# Designing a minibinder against a Vibrionaceae AraC-family transcriptional regulator

Target sequence: MKAQFEKVEYAQDSSWQLLIRRLESIPFEWHFHPEFELTLTLNSAGERYIGDTISEYGDYDLVLLGPNIPHTWQSRTSLDSGLEQRVYVLWFDMQWIQEVARLFPECRSVLPC

Starting binder: MKTFRTERRRILAEEFERLVEEYEEEEEEEEEEEEERRRLEREYMQMLALIVRMIMEEIKSSQ

In silico complex, binder last:
Amino acid sequence: MKAQFEKVEYAQDSSWQLLIRRLESIPFEWHFHPEFELTLTLNSAGERYIGDTISEYGDYDLVLLGPNIPHTWQSRTSLDSGLEQRVYVLWFDMQWIQEVARLFPECRSVLPC
Amino acid sequence: MKTFRTERRRILAEEFERLVEEYEEEEEEEEEEEEERRRLEREYMQMLALIVRMIMEEIKSSQ
């Protein structure tokens, strides 16, 4: 299985972007990108594929990904069939992490540099 | 890549959900004014950065 490069489009010179998806199901889309990713998957259960690991997930699945790790979620079902599945994705880069360390210097030891 | 196990991680997930939904609602209201949109983006960047820091600290403390 080959991962595809995903180009994250920046509408401005921002160091972060937010993607909000509302879907009947989450399709298998195996890809990677250089940005960090914080993803929250809601009203969904299925399997997630991260690197060489496959895991089951359910509601409120919160995952933090580092750069260039191939990944996808694939839903098997919604948890409430009357509602859409939701995927909230925050993409950010190293500049954004450095700005976070500048704003909150007490947390510099957790900065991934 | 593990599901976060603690009640604290669930609380952080719920807070992230709340911030995203508030941002979406406010962005829809401010869509027609570029200056207000930039102000909204900056305000939420700071709140989202705090959430990411808390998540990173939770990961570190669970090692």

All structures and binding changes here are computational predictions, unconfirmed by measurement.

## Variant 1

Q: Compared with the starting design, does the Glu24Gln and Val52Gln variant bind the target better?

A: No, predicted binding declines, and the starting design remains the running best. Binder Glu24 lies against target Ile20 and forms a salt bridge with Arg22, while Val52, in the binder's second helix, rests on target Phe92 and Trp96. The variant cannot be placed reliably. Losing a charge pair or putting a polar amide among aromatic rings could each be responsible.

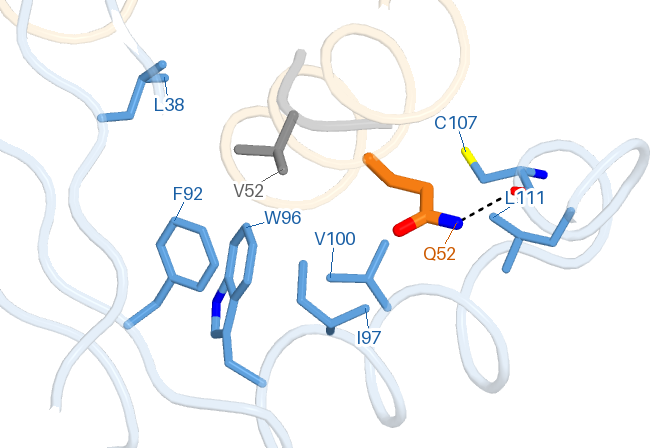
Val52Gln near target Phe92 and Trp96, with the old side chain gray, the new one orange and target residues blue. Each close-up shows one of several predicted models, with close polar atoms joined by dashes; the discussion ignores those that don't recur across predictions.

## Variant 2

Q: Should I expect Met1Ile and Lys60Ala to leave binding intact, or change it?

A: Expect it to stay about intact, so neither is kept. At the binder's tip, isoleucine covers target Ile50 as methionine does. Ala60 gives up lysine's hydrogen bond to target Ser109 and its contact with Val110, which suggests these matter little.

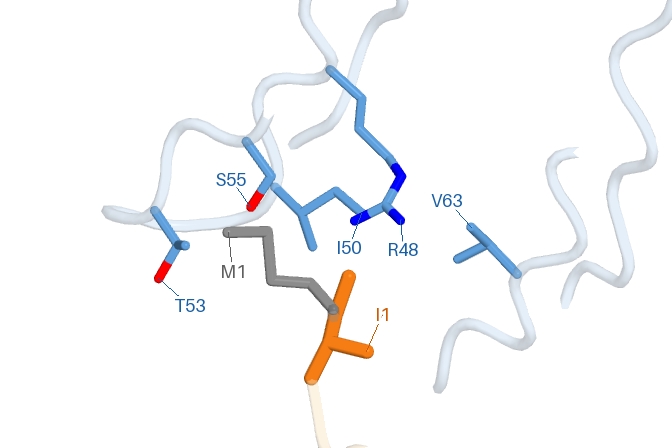
Met1Ile beside target Arg48, Ile50 and Thr53.

## Variant 3

Q: Is the variant with Lys2Leu and Glu17Arg worth synthesizing if my goal is tighter binding?

A: Probably not; predicted binding looks unchanged, and the starting design stays. Leu2 only grazes target residues 62 to 64, where lysine has no lasting contact. In the binder's first helix, Arg17 loses glutamate's salt bridge to target Arg86. It still touches target Leu42 and hydrogen-bonds to Tyr60, and adds packing on Leu40 and Tyr88, which may compensate.

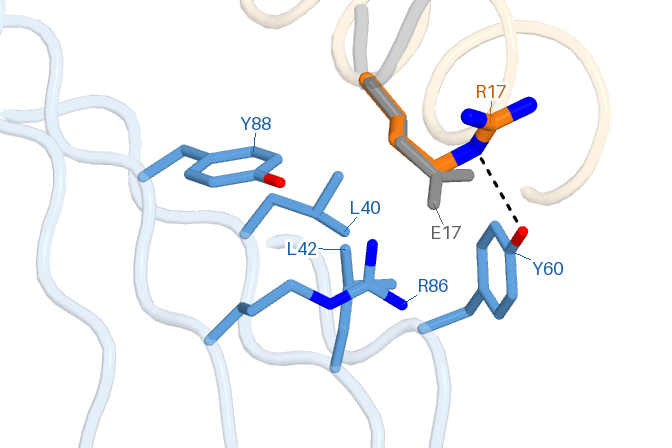
Glu17Arg among target Leu40, Leu42, Tyr60, Arg86 and Tyr88.

## Variant 4

Q: Suppose someone swapped in Phe4Tyr and Glu7Ile. Would that be an upgrade for binding?

A: Yes, a large predicted upgrade, and this becomes the running best. Beforehand, Phe4 merely brushes target Leu62 and Glu7 has no steady partner. Now Tyr4 sits on target Ile50 and Leu65, and Ile7 lies against Leu62, Val63 and Leu64. Backbone hydrogen bonds join binder Thr3, Arg5 and Ile7 to target Gly66, Leu64 and Leu62, respectively.

The binder's first residues thus pair with a target strand. Isoleucine favors strand geometry and suits this nonpolar stretch, which may explain the gain, though the substitutions arrive together.

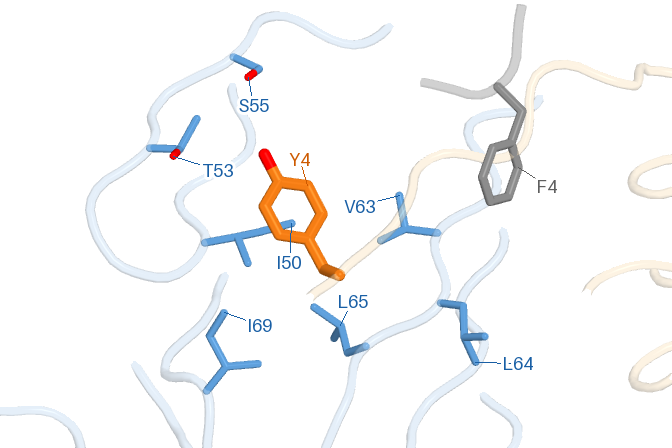
Phe4Tyr near target Ile50 and Leu65, with the old binder laid onto the new pose.

## Variant 5

Q: Would you rate Tyr4Phe with Glu17Lys as positive, negative or null for affinity?

A: Null, most likely, by prediction, so neither is carried forward. Phe4 retains the contacts with target Ile50 and Leu65 and adds Thr53, suggesting that the ring matters more than the hydroxyl. Lys17 loses the hydrogen bond to target Tyr60 and brings a positive charge near Arg86, but packs against Leu40, Leu42 and Tyr60. Again the salt bridge looks dispensable.

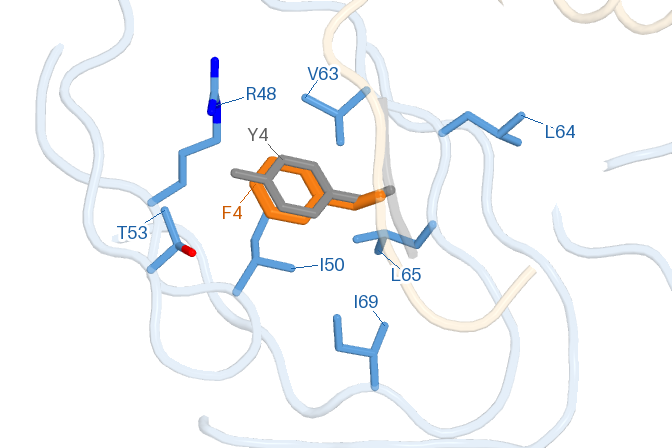
Tyr4Phe beside target Ile50, Thr53 and Leu65.

## Variant 6

Q: Do Glu41Val and Arg53Pro compromise binding relative to the running best?

A: Yes, severely in the model, and both are dropped. Val41 settles on target Trp16, which glutamate only skims, but Pro53 loses arginine's contact with target Cys107. The binder shifts, with Met45 leaving target Trp16 and Ile7 leaving Val63 and Leu64. Proline lacks the backbone NH that a helix needs, so distortion of the second helix is a plausible cause.

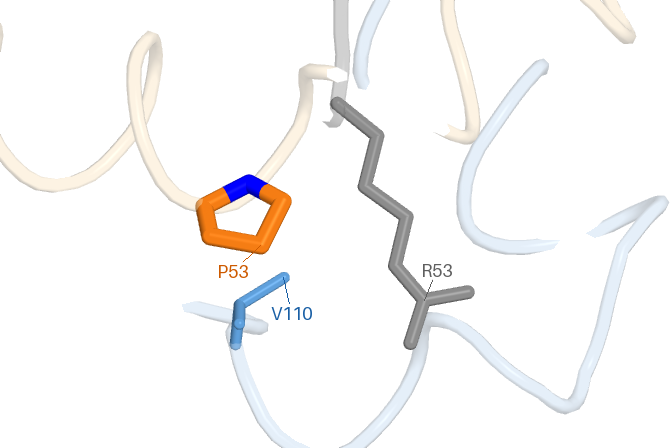
Arg53Pro near target Val110, with the old binder laid onto the new pose.

## Variant 7

Q: Compared with the running best, do Met56Phe and Lys60Glu improve binding?

A: No, predicted binding is on a par, and the running best stands. Met56 lightly touches target Ile97, whereas Phe56 packs against Leu64. Meanwhile, binder Ile7 loses its packing on target Val63 and Leu64, so the ring may simply trade one contact for another. Neither lysine nor glutamate at binder position 60 holds the target.

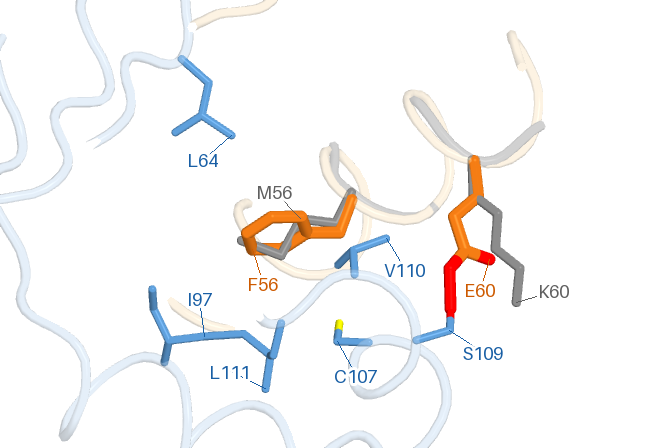
Met56Phe and Lys60Glu near target Leu64, Ile97 and Val110.

## Variant 8

Q: Should I expect Leu12Arg and Lys60Tyr to leave binding intact, or change it?

A: Expect a large change for the worse; neither is kept. In the running best, Leu12 just reaches target Leu62 and Lys60 has no steady contact, yet the variant has no dependable binding pose. Position 60 tolerates alanine and glutamate, so suspicion leans toward the new charge at position 12, beside a nonpolar patch. The bulky tyrosine cannot be ruled out.

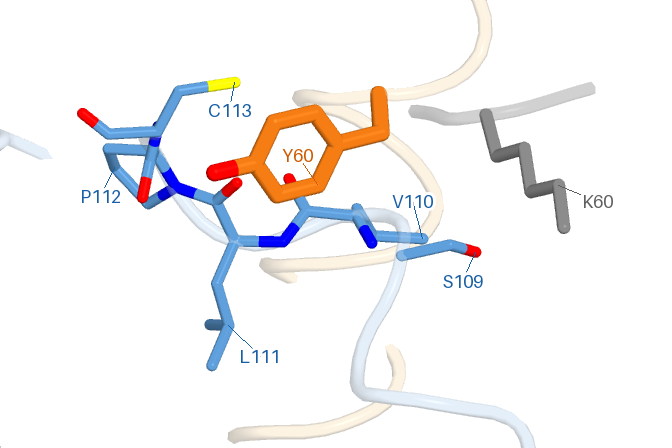
Lys60Tyr near target Ser109, Val110 and Leu111, with the variant laid onto the earlier design's pose.

## Variant 9

Q: Is the variant with Ile7Arg and Glu24Ala worth making for tighter binding?

A: No, it is predicted to bind worse and is set aside. Arg7 loses isoleucine's packing and its backbone bond to target Leu62. Binder Thr3 also lets go of target Gly66, and Tyr4 of Ile50 and Leu65, so a long charged residue appears to loosen the strand pairing. Ala24 may add to the cost, since it forfeits the salt bridge to target Arg22 and scarcely reaches Ile20.

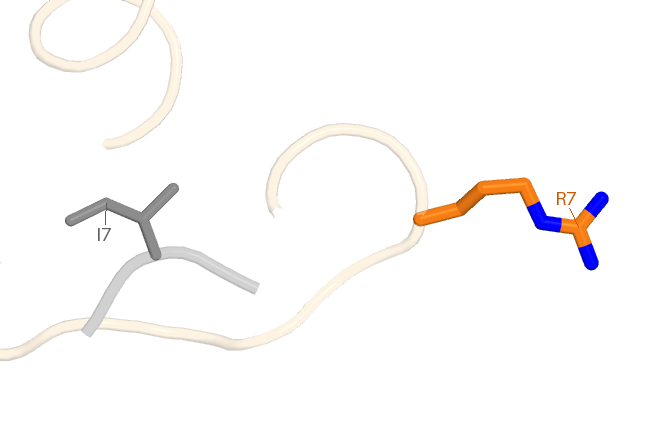
Ile7Arg, with the old binder laid onto the new pose and no target residue near enough to draw.

## Variant 10

Q: Suppose someone swapped in Arg10Gln and Ala13Asn. Would that be an upgrade?

A: No, a steep predicted downgrade, so the running best stays. Both original residues lean on target Tyr60 from the first helix, and Ala13 also touches Leu62. No reliable pose emerges for the variant. Asparagine may be too large and polar for alanine's spot, and glutamine may cover the ring less well than arginine.

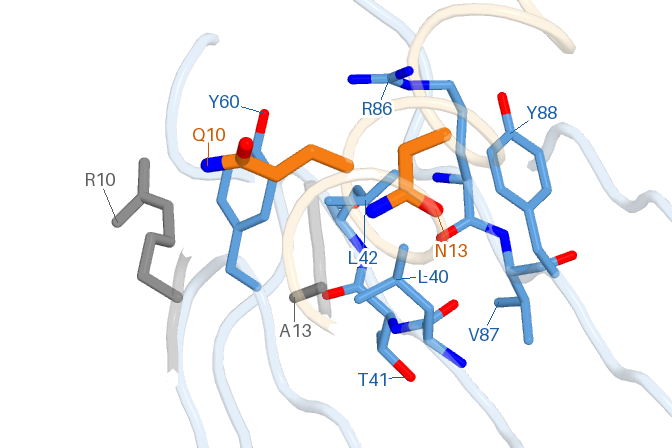
Ala13Asn and Arg10Gln near target Leu40, Leu42 and Tyr60, with the variant laid onto the earlier design's pose.

## Variant 11

Q: Would you rate Lys2Glu with Glu21Arg as positive, negative or null for affinity?

A: Negative, most likely, in the model, and both are discarded. Binder position 2 has no steady contact either way. Glu21, however, forms a salt bridge with target Arg86 and both packs against and hydrogen-bonds to Tyr88. Arg21 loses all of this and sets like charges together, which is the likelier source of the decline.

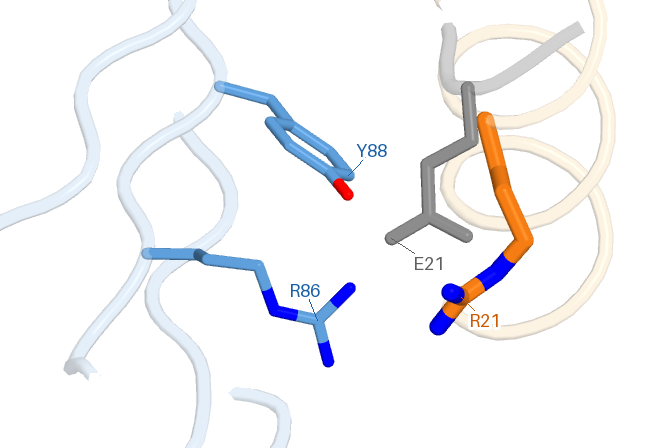
Glu21Arg beside target Arg86 and Tyr88.

## Variant 12

Q: Do Lys2Asn and Glu17Leu compromise binding relative to the running best?

A: Yes, predicted binding falls sharply, and neither is adopted. The variant cannot be positioned with confidence. Lys2 has no steady contact to lose, while Glu17 engages target Leu42, Tyr60 and Arg86. Since arginine and lysine are tolerated at position 17, the missing salt bridge is a poor explanation. The site may need a long side chain with a polar tip, though Asn2 could contribute.

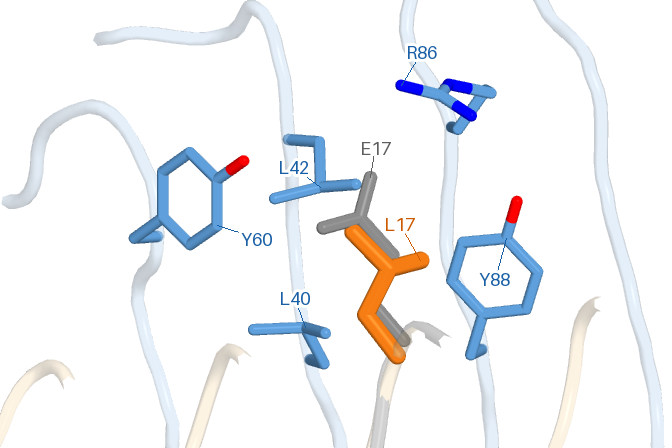
Glu17Leu among target Leu42, Tyr60 and Arg86.

## Variant 13

Q: Compared with the running best, do Tyr4Met and Arg10Ile improve binding?

A: No, predicted binding declines greatly, and the running best is retained. Met4 loses tyrosine's hold on target Ile50 and Leu65, and Ile10 loses arginine's on Tyr60. The backbone bonds from binder residues 3, 5 and 7 disappear too. A ring at position 4 may anchor the strand, but both variants that replace Arg10 fare very poorly, so the cause remains open.

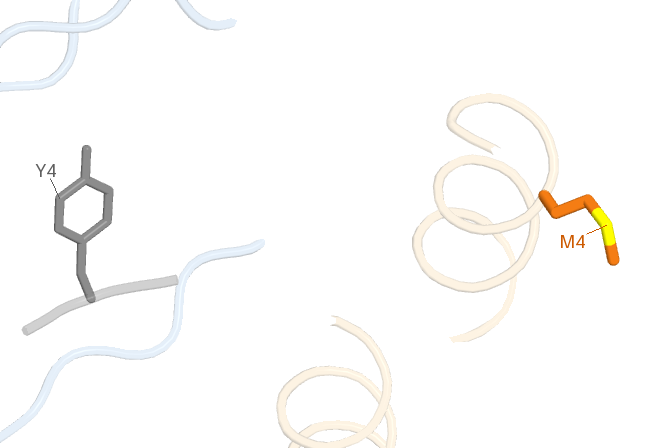
Tyr4Met, with the old binder laid onto the new pose and no target residue near enough to draw.

## Variant 14

Q: Should I expect Arg5Phe and Met54Gln to leave binding intact, or change it?

A: Expect a change for the better; this is the new running best. Phe5 keeps arginine's backbone bond to target Leu64. Gln54 brushes target Leu111 and Pro112, where methionine has no steady contact. These small differences do not explain the gain, although phenylalanine's preference for strands might help.

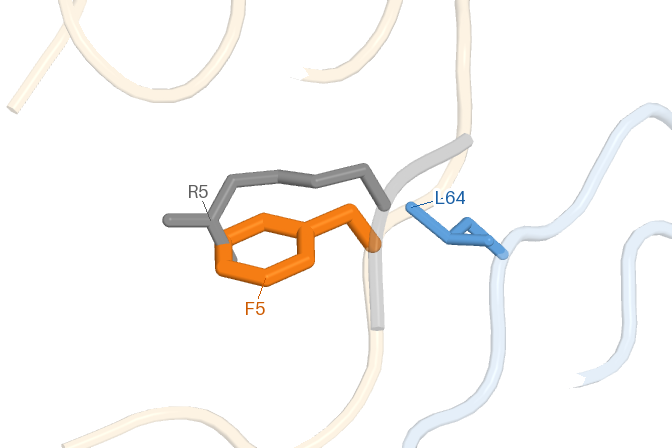
Arg5Phe beside target Leu64.

## Variant 15

Q: Is the variant with Glu17Gln and Leu48Ile worth synthesizing for tighter binding?

A: Probably not; computed binding looks unchanged, so neither is kept. Gln17 gives up the salt bridge to target Arg86 but preserves the hydrogen bond to Tyr60 and packs on Leu40 and Leu42. This fits a preference for length and polarity over any particular charge. Ile48, like leucine, only skims target Leu90 and Trp96.

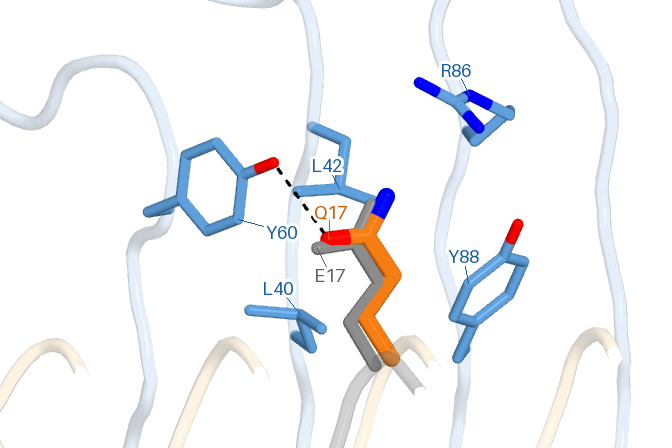
Glu17Gln among target Leu40, Leu42, Tyr60 and Arg86.

## Variant 16

Q: Suppose someone swapped in Glu29Asp and Met45Gly. Would that be an upgrade?

A: Yes, a predicted upgrade, and it becomes the running best. Binder position 29 has no steady contact before or after. Met45 packs against target Trp16, Trp96 and Val100, whereas glycine hardly reaches the tryptophans. Elsewhere, binder Leu48 gains target Leu18, Arg53 gains Ala101, and Tyr4 hydrogen-bonds to Thr53. Removing bulk may let the helix settle differently, but glycine usually weakens helices, and neither substitution is tested alone.

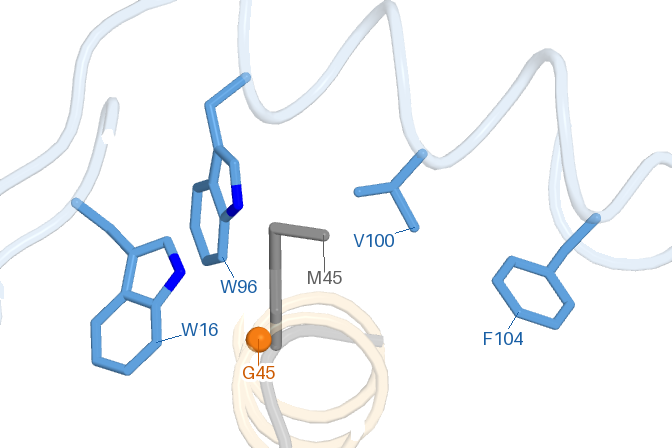
Met45Gly near target Trp16, Trp96 and Val100.

## Variant 17

Q: Would you rate Phe5Met with Leu12Gln as positive, negative or null for affinity?

A: Negative, most likely, by prediction, so both are left behind. Met5 keeps the backbone bond to target Leu64, and Gln12 grazes Leu62 as leucine does. Binder Leu50 loses target Cys107, but the contacts offer no clear explanation. Both variants with a polar residue at position 12 do worse, hinting that leucine is useful there.

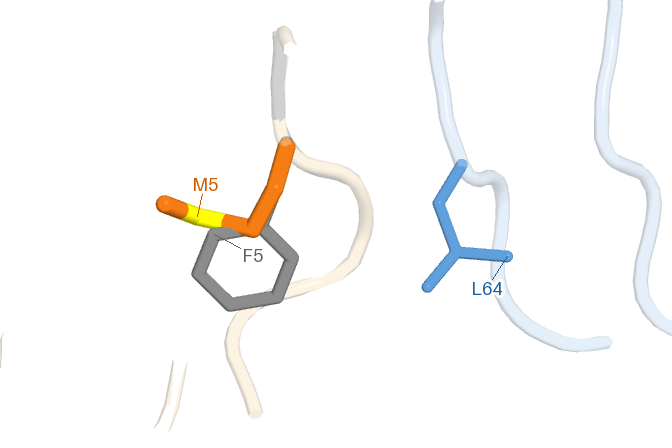
Phe5Met beside target Leu64.

## Variant 18

Q: Do Met47Lys and Met56Leu compromise binding relative to the running best?

A: No, the variant is predicted to roughly match it, and the running best stands. Binder position 47 has no steady contact either way. Leu56 exchanges methionine's contacts with target Leu64 and Phe92 for Cys107 and Leu111. As with phenylalanine earlier, this broad nonpolar region seems to accept different hydrophobic shapes.

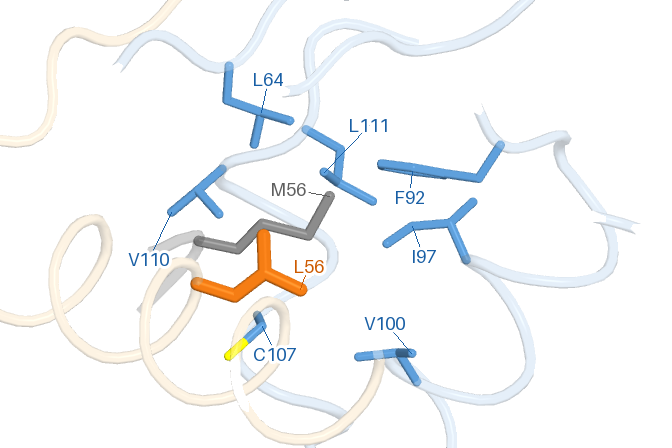
Met56Leu among target Leu64, Phe92, Cys107 and Leu111.

## The final design

Variant 16 is the overall best, with a confidently modelled interface and far better predicted binding than the start. It carries Phe4Tyr, Arg5Phe, Glu7Ile, Glu29Asp, Met45Gly and Met54Gln.

Final binder: MKTYFTIRRRILAEEFERLVEEYEEEEEDEEEEEEERRRLEREYGQMLALIVRQIMEEIKSSQ

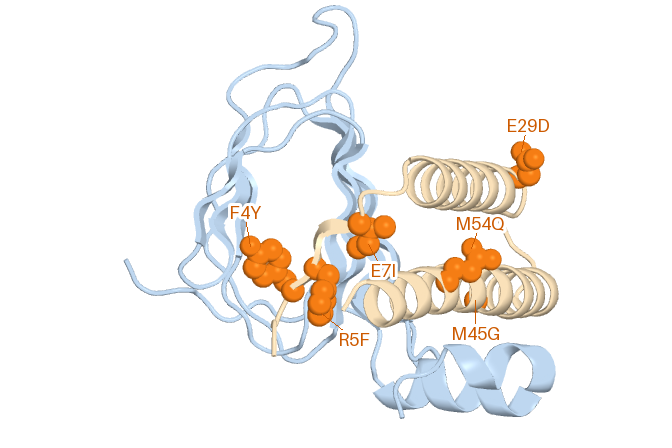
The final complex, with the target pale blue, the binder pale orange and side chains that differ from the start as orange spheres.

## What this target wants from a binder

The predictions favor a short binder strand paired with target residues 62 to 66. It does best with an aromatic ring at position 4 over target Ile50 and Leu65, phenylalanine at 5, and isoleucine at 7.

In the first helix, they favor keeping Arg10 and a small Ala13 against target Tyr60, a long polar residue at 17, and glutamates at 21 and 24 facing target Arg86 and Arg22. Binder Phe16 and Val20, never varied, cover the hydrophobic face around target Tyr88.

In the second helix, they favor nonpolar residues at 48, 49, 52 and 56, against the patch formed by target Phe92, Trp96 and their neighbors. Position 45 need not be large.

The predictions disfavor proline within that helix, charge at 7, arginine at 21, leucine at 17, and polar replacements at 12, 13 or 52. Because every variant pairs two substitutions, these preferences for single positions remain inferences.